# A nanobody against a Streptomyces DUF7739 protein, side chain by side chain

The residue to know at this site is a phenylalanine, the second of an adjacent pair on a helical stretch of the target, a DUF7739 domain-containing protein from Streptomyces. The starting nanobody surrounds its ring with both framework and loop residues. All structures and binding effects here are model predictions, so experiments could tell a different story.

Target sequence: MGINVSHGEDFFGEERRSATTIANLGAYLRSVLTGDDWSRIQFLFDGAFADEIAVEPARAREIGNILHSAANHPRMKRQWAAEAAVFARAANRAADAGESWTWS

Starting nanobody: QVQLVESGGGLVQAGGSLRLSCAASGITYIIDIMGWYRQAPGKERELVAGIWIGDGYTYYADSVKGRFTISRDNAKNTVYLQMNSLKPEDTAVYYCAARDALNPEIIYWGQGTQVTVSS

Structure prediction before any mutation:
């Protein structure tokens, strides 16, 4: 089962991962983030993908910054640092476009 | 580098069908998305259909839904666009595109194949 992460109707700008990969990314993010930072993003990683999640552009920027910090954390495993960076850039693209960042 | 070669374009009457092919060569394991764009004279290039190579998840523009089908043959690094119920409005140069998974801002383009639908 795949989760699409996108903004607008930009298919070539989309990211797509399995629910298992998303859950694993969440676990690694939690392991390096402060409690405050984790609380701000955990709703994307709760495993409840029955409904589309839409994030306002300003909130996407905030989440992008948190994901970027996790990607550069010394304890973040290399594979998951790369994944966090991909999603940080995706969030920032949505914020730059002024469009909702959608997980569906 | 990745090279894309399109084939299958041509002249067809309205209501007819064509099948476009796009074969990728080079460092093809870095490709995560392939798709088709088209550009009619005087118009901007537009995305027609796309596919995720890994699991086959597809996208279609509203104007072609139900008429066009994108598919893949990963063993041949090739995608196809089956175009049915063609309309004069589908007349365009069709371009194959592939996205670099490692650098997603990099899109590789084919040289294009002309599709002309006569009324």
């Amino acid at each position: 089962m795949g989760i699409n992460v996108s903004h607008g109707e930009d298919f070539f700008g989309e990211e797509r991962r399995s629910a298992t990969t998303i859950a694993n990314l969440g676990a690694y993010l939690r392991s390096v983030l402060t409690g405050d930072d984790w609380s701000r993003i955990q709703f994307l990683f709760d495993g409840a993908f029955a409904d589309e999640i839409a994030v306002e552009p300003a909130r996407a920027r905030e989440i992008g910054n948190i994901l970027h910090s996790a990607a550069n954390h010394p304890r973040m495993k290399r594979q998951w640092a790369a994944e966090a960076a991909v999603f940080a850039r995706a969030a920032n693209r949505a914020a730059d476009a002024g469009e909702s960042w959608t997980w569906s | 580098q990745v090279q894309l070669v399109e084939s299958g374009g041509g002249l067809v009457q309205a209501g007819g069908s064509l099948r476009l092919s796009c074969a990728a060569s080079g460092i093809t394991y870095i490709i995560d998305i392939m798709g088709w764009y088209r550009q009619a004279p005087g118009k901007e290039r537009e995305l027609v259909a796309g596919i995720w190579i890994g699991d086959g998840y597809t996208y279609y523009a509203d104007s072609v839904k139900g008429r066009f089908t994108i598919s893949r043959d990963n063993a041949k690094n090739t995608v196809y666009l089956q175009m049915n119920s063609l309309k004069p409005e589908d007349t365009a140069v069709y371009y194959c595109a592939a996205r670099d998974a490692l650098n997603p801002e990099i899109i590789y383009w084919g040289q294009g194949t002309q599709v002309t639908v006569s009324s």

Numbering runs sequentially along each chain, with no antibody scheme. That ring is target Phe12, and it meets binder Ile33, Tyr37, Leu47, Ala97, Arg99 and Ile107. Its neighbour Phe11 lies against binder Ile33, Leu47, Trp52, Tyr57 and Tyr59. Each mutant is built from and compared with the reference, meaning the best design so far.

## CDR2 beside target Phe11 and Arg16

The D55E plus Y59I mutant's predicted grip on the target is far looser than the starting design's. In the reference, binder Asp55 forms a salt bridge with target Arg16, while Tyr59 rests on target Phe11. Glutamate keeps the charge but holds it farther out, and isoleucine gives up the aromatic ring. The mutant has no reliable pose, and either replacement could be responsible.

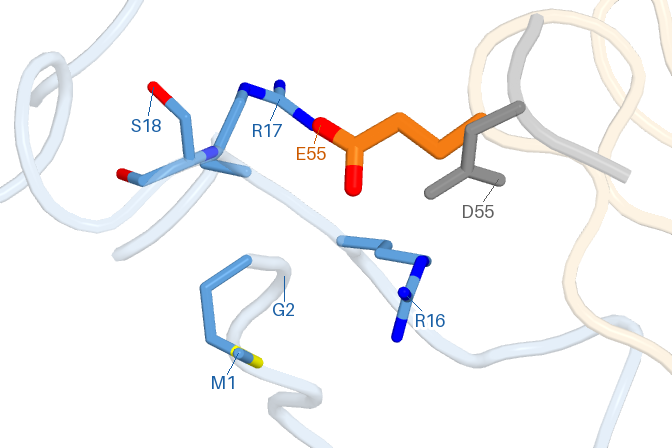
D55E overlaid on the reference pose near target Arg16 and Arg17, with the old side chain gray, the new one orange and target residues blue. Only one of the repeated predictions is pictured each time, with dashes for its possible hydrogen bonds; some don't hold up in repeat predictions, and the text doesn't count them.

Checked in silico, D55N with Y59V looks like a major downgrade. Asparagine has roughly aspartate's shape without the charge that pairs with target Arg16, and valine offers target Phe11 much less surface than tyrosine. Both losses are plausible causes, but the complex is too uncertain to inspect.

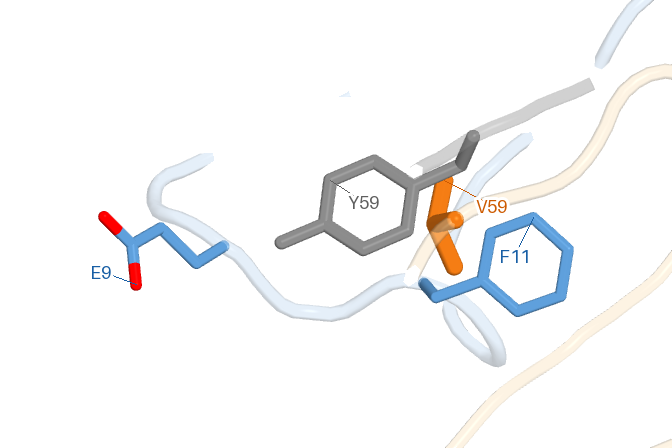
Y59V with target Glu9 and Phe11.

Combining Y59L with P104L is predicted to weaken binding greatly. Binder Pro104, in CDR3, only grazes target Glu15, though its ring may help shape the loop. Leucine relaxes that constraint, and at binder position 59 it removes the aromatic partner of target Phe11. No dependable pose emerges to show what takes their place.

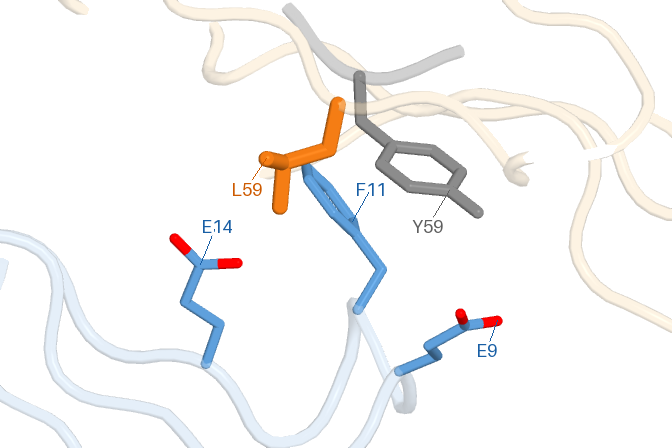
Y59L beside target Glu9, Phe11 and Glu14.

## Around the phenylalanine pair

With I33S and Y59F, the modelled grip is looser than before. Binder Ile33, in CDR1, touches both target phenylalanines, whereas serine reaches only Phe11. Binder Phe59 still sits on that same ring despite lacking tyrosine's hydroxyl. Elsewhere, binder Leu47 loses target Phe12, and Trp52 loses its hydrogen bond to target Glu14. The cost cannot be assigned to either replacement alone.

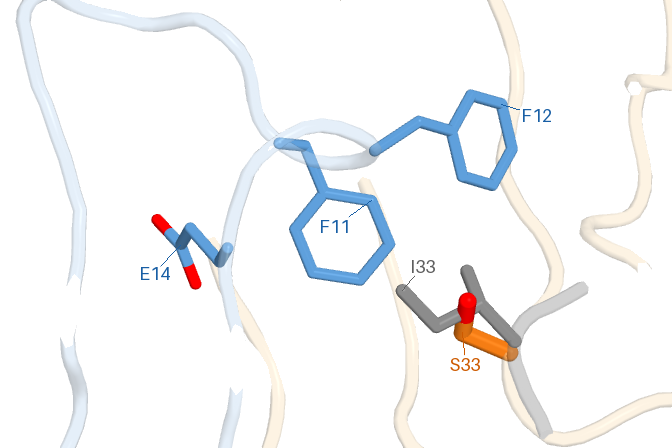
I33S with target Phe11, Phe12 and Glu14.

I33P looks like a wash in silico. Proline also keeps target Phe11 and lets go of Phe12, and the hydrogen bond from binder Trp52 to target Glu14 disappears again. Those contacts therefore seem dispensable, and their loss is probably not enough to explain the previous mutant. The reference keeps Ile33.

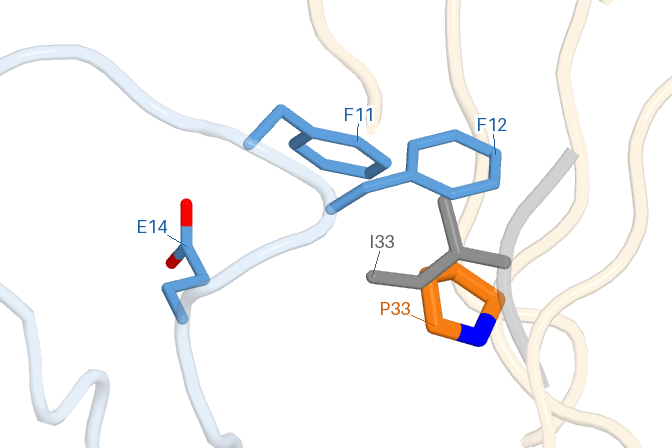
I33P beside target Phe11, Phe12 and Glu14.

R99Q sharply weakens predicted binding. Binder Arg99, in CDR3, lies against target Phe12, hydrogen-bonds to the backbone of Phe12 and Glu14, and forms a salt bridge with Glu15. Glutamine can donate hydrogen bonds, but it is shorter and neutral, and the mutant cannot be placed with confidence. Since this replacement comes alone, it points directly to the arginine, probably for its combination of reach and charge.

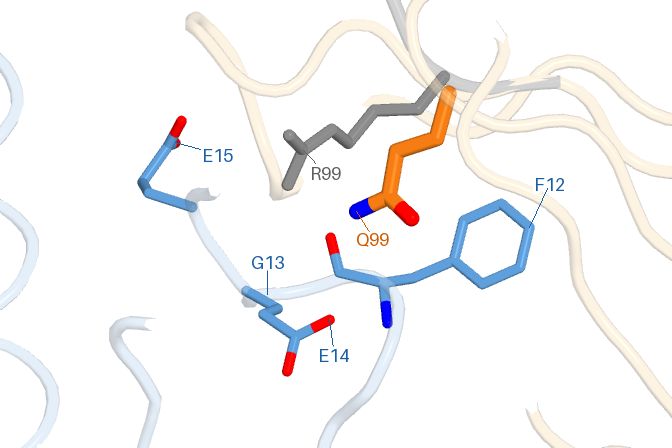
R99Q overlaid on the reference pose, with target Phe12, Gly13, Glu14 and Glu15.

The D55G plus A97F mutant is expected to hold the target far more loosely. Glycine removes the salt bridge to target Arg16. Binder Ala97, in CDR3, already touches target Phe12 with just a methyl group, so a whole ring may crowd it. Without a trustworthy pose, both explanations remain inferences.

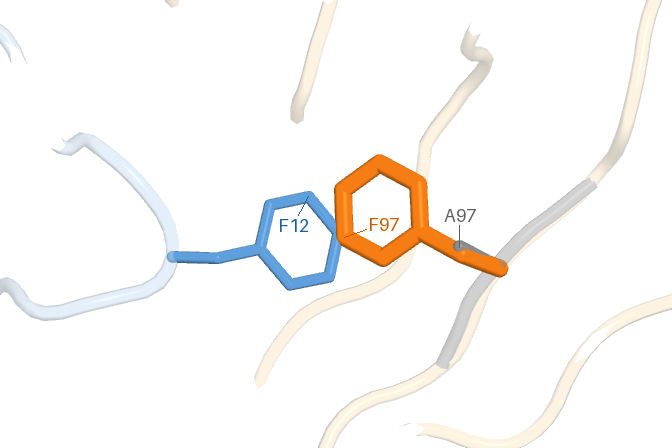
A97F overlaid on the reference pose next to target Phe12.

In silico, G35I with Y59I comes out as a downgrade, with no well-defined binding geometry. Binder Gly35, in CDR1, just brushes target Phe12, and its lack of a side chain may leave room for that ring. Isoleucine could intrude there, while Y59I again takes an aromatic partner away from target Phe11.

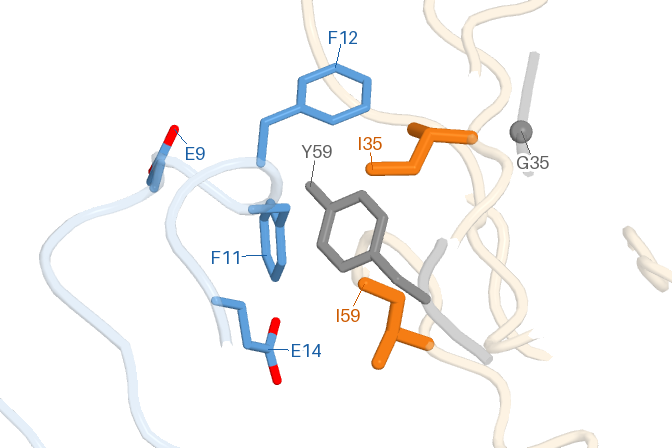
G35I and Y59I with target Glu9, Phe11, Phe12 and Glu14.

I33V leaves predicted binding about unchanged. Valine is one carbon smaller than isoleucine but still branched and hydrophobic, and it maintains contact with target Phe11 and Phe12. Together with proline, it suggests some freedom among compact nonpolar side chains here. The starting design remains the reference.

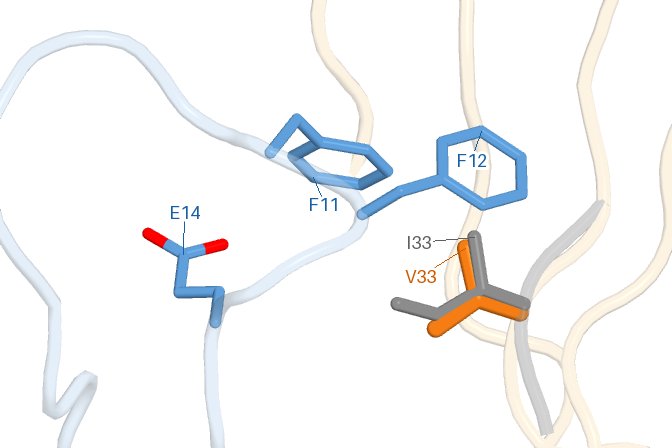
I33V with target Phe11, Phe12 and Glu14.

## The stretch around target Glu14 and Glu15

The W52F mutant's computed grip is tighter than before. Binder Trp52, in CDR2, covers target Phe11, Glu14, Glu15 and Arg16 and donates a hydrogen bond to Glu14. Phenylalanine gives up that bond and, in this model, the Glu15 contact, but keeps the rest. Over in CDR3, binder Glu105 gains a salt bridge with target Arg89, so the smaller ring may let the nanobody settle a little differently. This mutant becomes the reference.

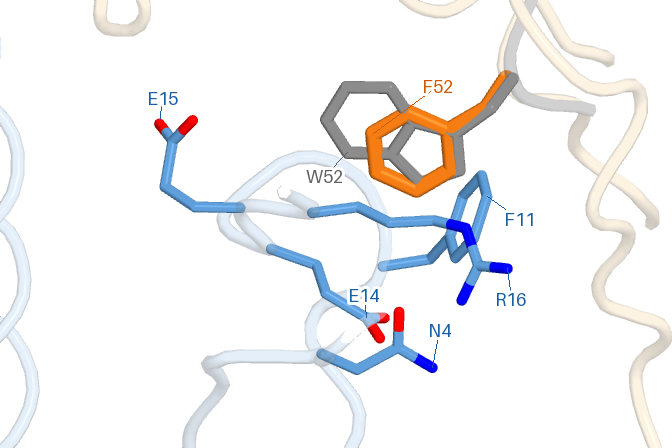
W52F among target Asn4, Phe11, Glu14, Glu15 and Arg16.

Checked computationally, R99S with P104A looks like a severe downgrade and gives no credible pose. Serine lacks both the charge to pair with target Glu15 and arginine's reach toward the target backbone. Alanine replaces a proline that only skims target Phe12, Glu15 and Arg89. Given R99Q, losing the arginine could be enough, though a more flexible loop may contribute.

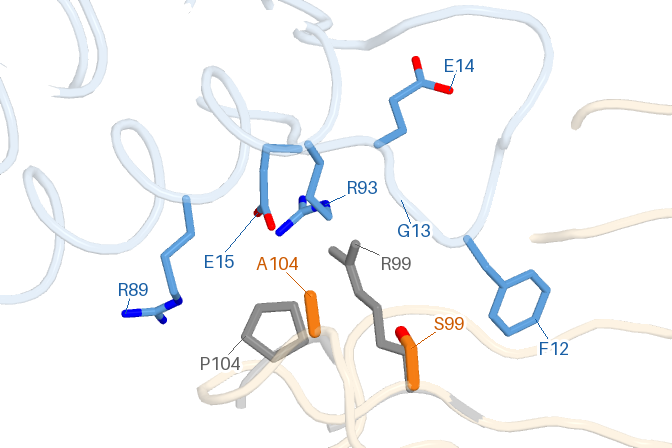
R99S and P104A overlaid on the reference pose, with target Phe12 through Glu15, Arg89 and Arg93.

R99Y is predicted to weaken binding drastically, and its placement is unresolved. Tyrosine could in principle lie against target Phe12, but it cannot form the salt bridge to Glu15, and its hydroxyl is a poor stand-in for arginine's spread of hydrogen-bond donors. Size alone apparently does not satisfy this position.

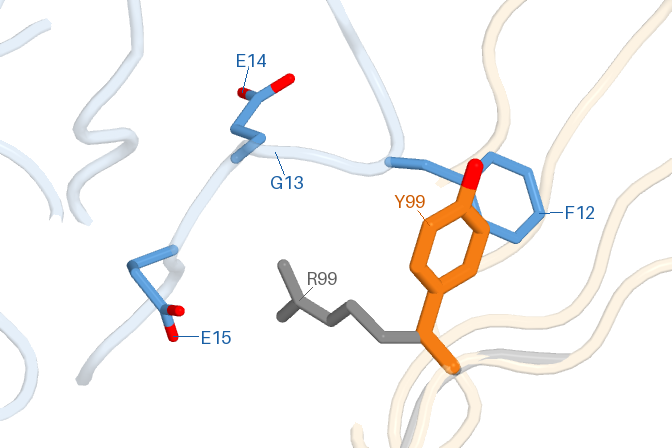
R99Y overlaid on the reference pose near target Phe12, Gly13, Glu14 and Glu15.

## The CDR2 and CDR3 loops at the rim

With G54D and A101R, the predicted grip tightens. Binder position 54, in CDR2, has no persistent target contact before or after. In CDR3, Ala101 has none either, while Arg101 just reaches target Val86, and neighbouring binder Leu102 gains a backbone hydrogen bond to target Arg89. A better-seated CDR3 is one reading, but these modest changes do not reveal which replacement helps. Both carry forward into the new reference.

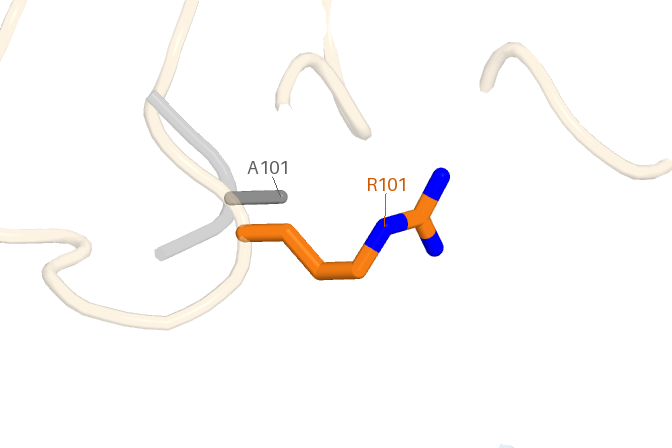
A101R, with no target residue near enough to be drawn.

G50D with D55Y looks like a large downgrade in silico. Binder Gly50, in CDR2, lightly touches target Phe11, so aspartate would put a charge beside a hydrophobic ring. Tyrosine at binder position 55 gives up the salt bridge to target Arg16. Either could hurt, and the modelled complex is too uncertain to say more.

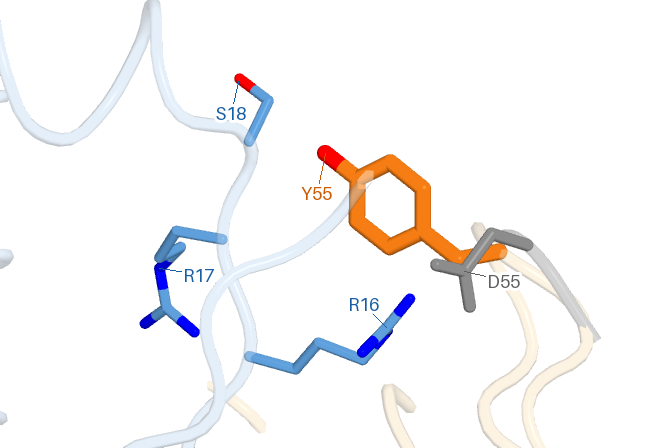
D55Y overlaid on the reference pose beside target Arg16, Arg17 and Ser18.

R99P together with L102E greatly weakens computed binding, leaving no reliable pose. Proline cannot reproduce arginine's bonds to target Phe12, Glu14 and Glu15, and it may distort the base of CDR3. Binder Leu102 bonds to target Arg89 through its backbone, which glutamate could in principle still do. The earlier Arg99 mutants make R99P the likelier cause.

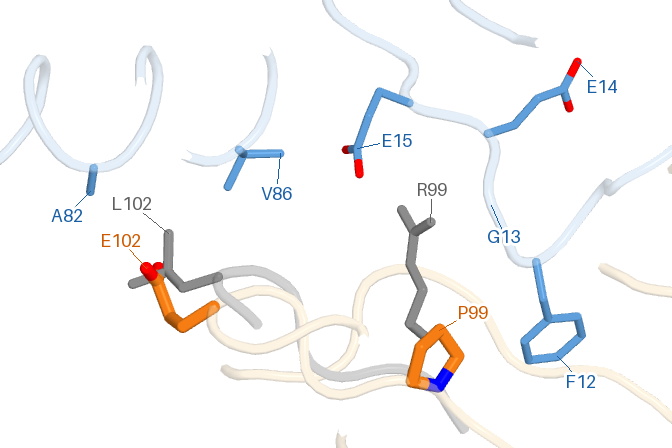
R99P and L102E overlaid on the reference pose, with target Phe12 through Glu15, Ala82 and Val86.

The D100T plus L102F mutant's modelled grip is far tighter than before. Binder Phe102 keeps the backbone hydrogen bond to target Arg89 and now lies across Ala82, Glu83 and Val86 on the target helix. Next door, binder Arg101 gains a salt bridge with target Glu83 and rests against target Arg17, despite their like charges.

A broad ring plausibly covers the alanine and valine better than leucine can. Binder position 100 makes no lasting contact as either residue, but removing its negative charge could reshape the loop or free Arg101, so the credit belongs to the pair. Both replacements join the reference.

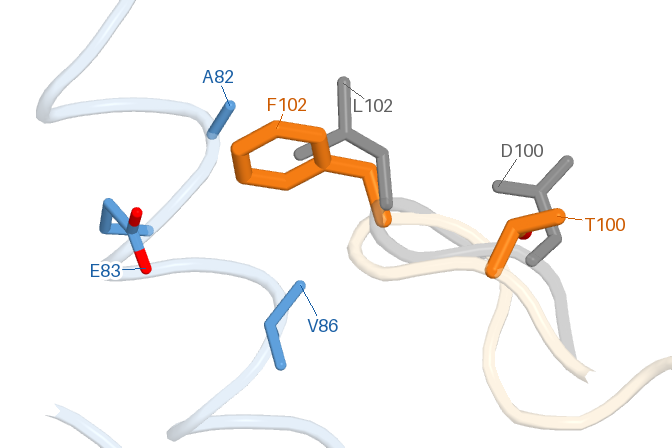
D100T and L102F with target Ala82, Glu83 and Val86.

## The CDR3 proline and the CDR2 tyrosines

Checked in silico, P104T looks like a downgrade. Binder Pro104 makes glancing contact with target Phe12, Glu15 and Arg89, and threonine makes similarly light contact with Glu15, Val86 and Arg93. Binder Asp32 also no longer sits close to the like-charged target Glu15, which should help if anything. The contacts do not explain this result, though proline's rigidity might.

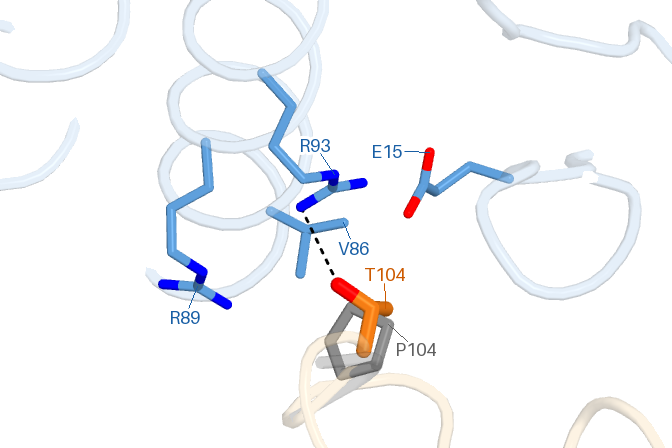
P104T among target Glu15, Val86, Arg89 and Arg93.

G35R with Y57W is expected to weaken binding severely. Arginine puts a long, charged side chain where glycine only brushes target Phe12. Binder Tyr57 fits against target Asn4, Phe11 and Arg16, and tryptophan may be too wide for that spot. With no convincing pose and neither replacement tried alone, crowding is only a guess.

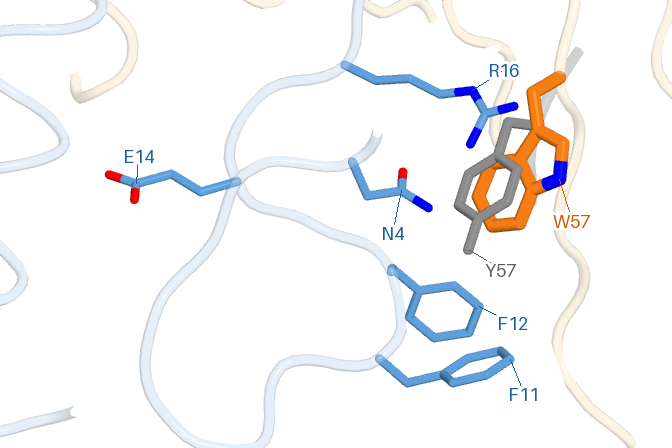
Y57W with target Asn4, Phe11, Phe12, Glu14 and Arg16.

The Y59W plus P104L mutant's predicted grip is far looser than the reference's. Binder Trp59 still contacts target Phe11, while Leu104 presses on target Gly13 and Glu15 in place of proline's light touch. Meanwhile, binder Arg101 loses its salt bridge to target Glu83, and Glu105 loses its bridges to target Arg89 and Arg93. Leucine may shift CDR3 away from the helix, although the larger ring at position 59 could also alter the fit.

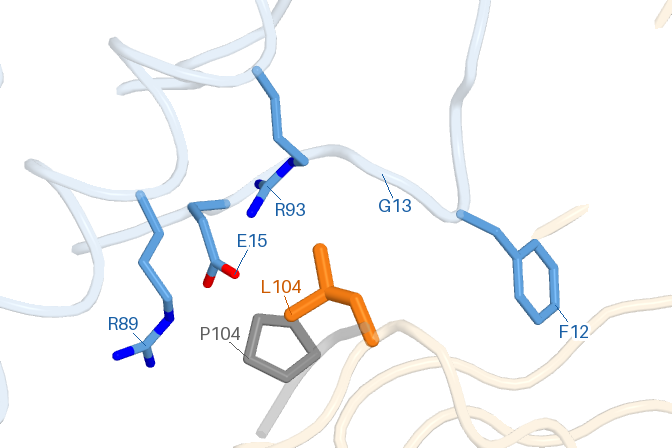
P104L with target Phe12, Gly13, Glu15, Arg89 and Arg93.

## The whole interface

The best design carries W52F, G54D, D100T, A101R and L102F. It is predicted to bind far better than the starting nanobody, and its interface is modelled with confidence.

Final sequence: QVQLVESGGGLVQAGGSLRLSCAASGITYIIDIMGWYRQAPGKERELVAGIFIDDGYTYYADSVKGRFTISRDNAKNTVYLQMNSLKPEDTAVYYCAARTRFNPEIIYWGQGTQVTVSS

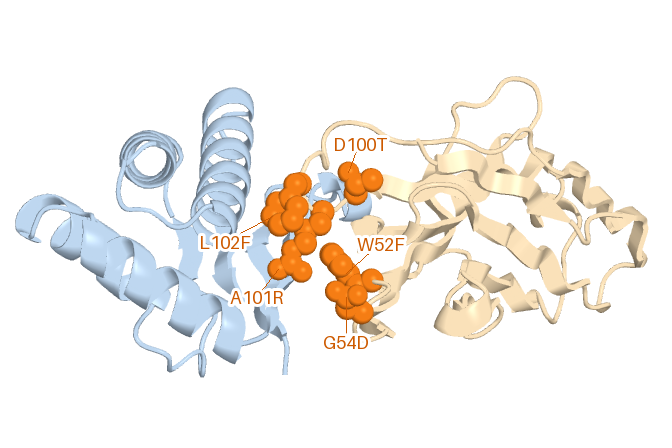
The final complex, with the target pale blue, the binder pale orange and side chains that differ from the start as orange spheres.

The predictions favor a hydrophobic cradle for target Phe11 and Phe12, built from binder Ile33, Tyr37, Leu47, Ala97, Ile107 and the CDR2 aromatics. Position 33 also accepts valine or proline, and position 52 does better with phenylalanine than tryptophan. Binder Arg99 is the clearest requirement, pairing with target Glu15 while bonding to the nearby backbone.

Along the target helix, they favor a CDR3 with Phe102 over target Ala82 and Val86, Arg101 paired with target Glu83, and Glu105 paired with target Arg89 and Arg93. Binder Pro104 is worth keeping despite its light contact. Binder Asp54, Thr100, Arg101 and Phe102 all arrive in double mutants, so their individual contributions are unknown.

The predictions argue most directly against replacing binder Arg99 or Pro104. On the weaker evidence of paired replacements, they also favor keeping binder Asp55 opposite target Arg16, keeping Tyr57 and Tyr59 against target Phe11, and avoiding bulk or charge at binder Gly35, Gly50 and Ala97, where the target's rings appear to need the room.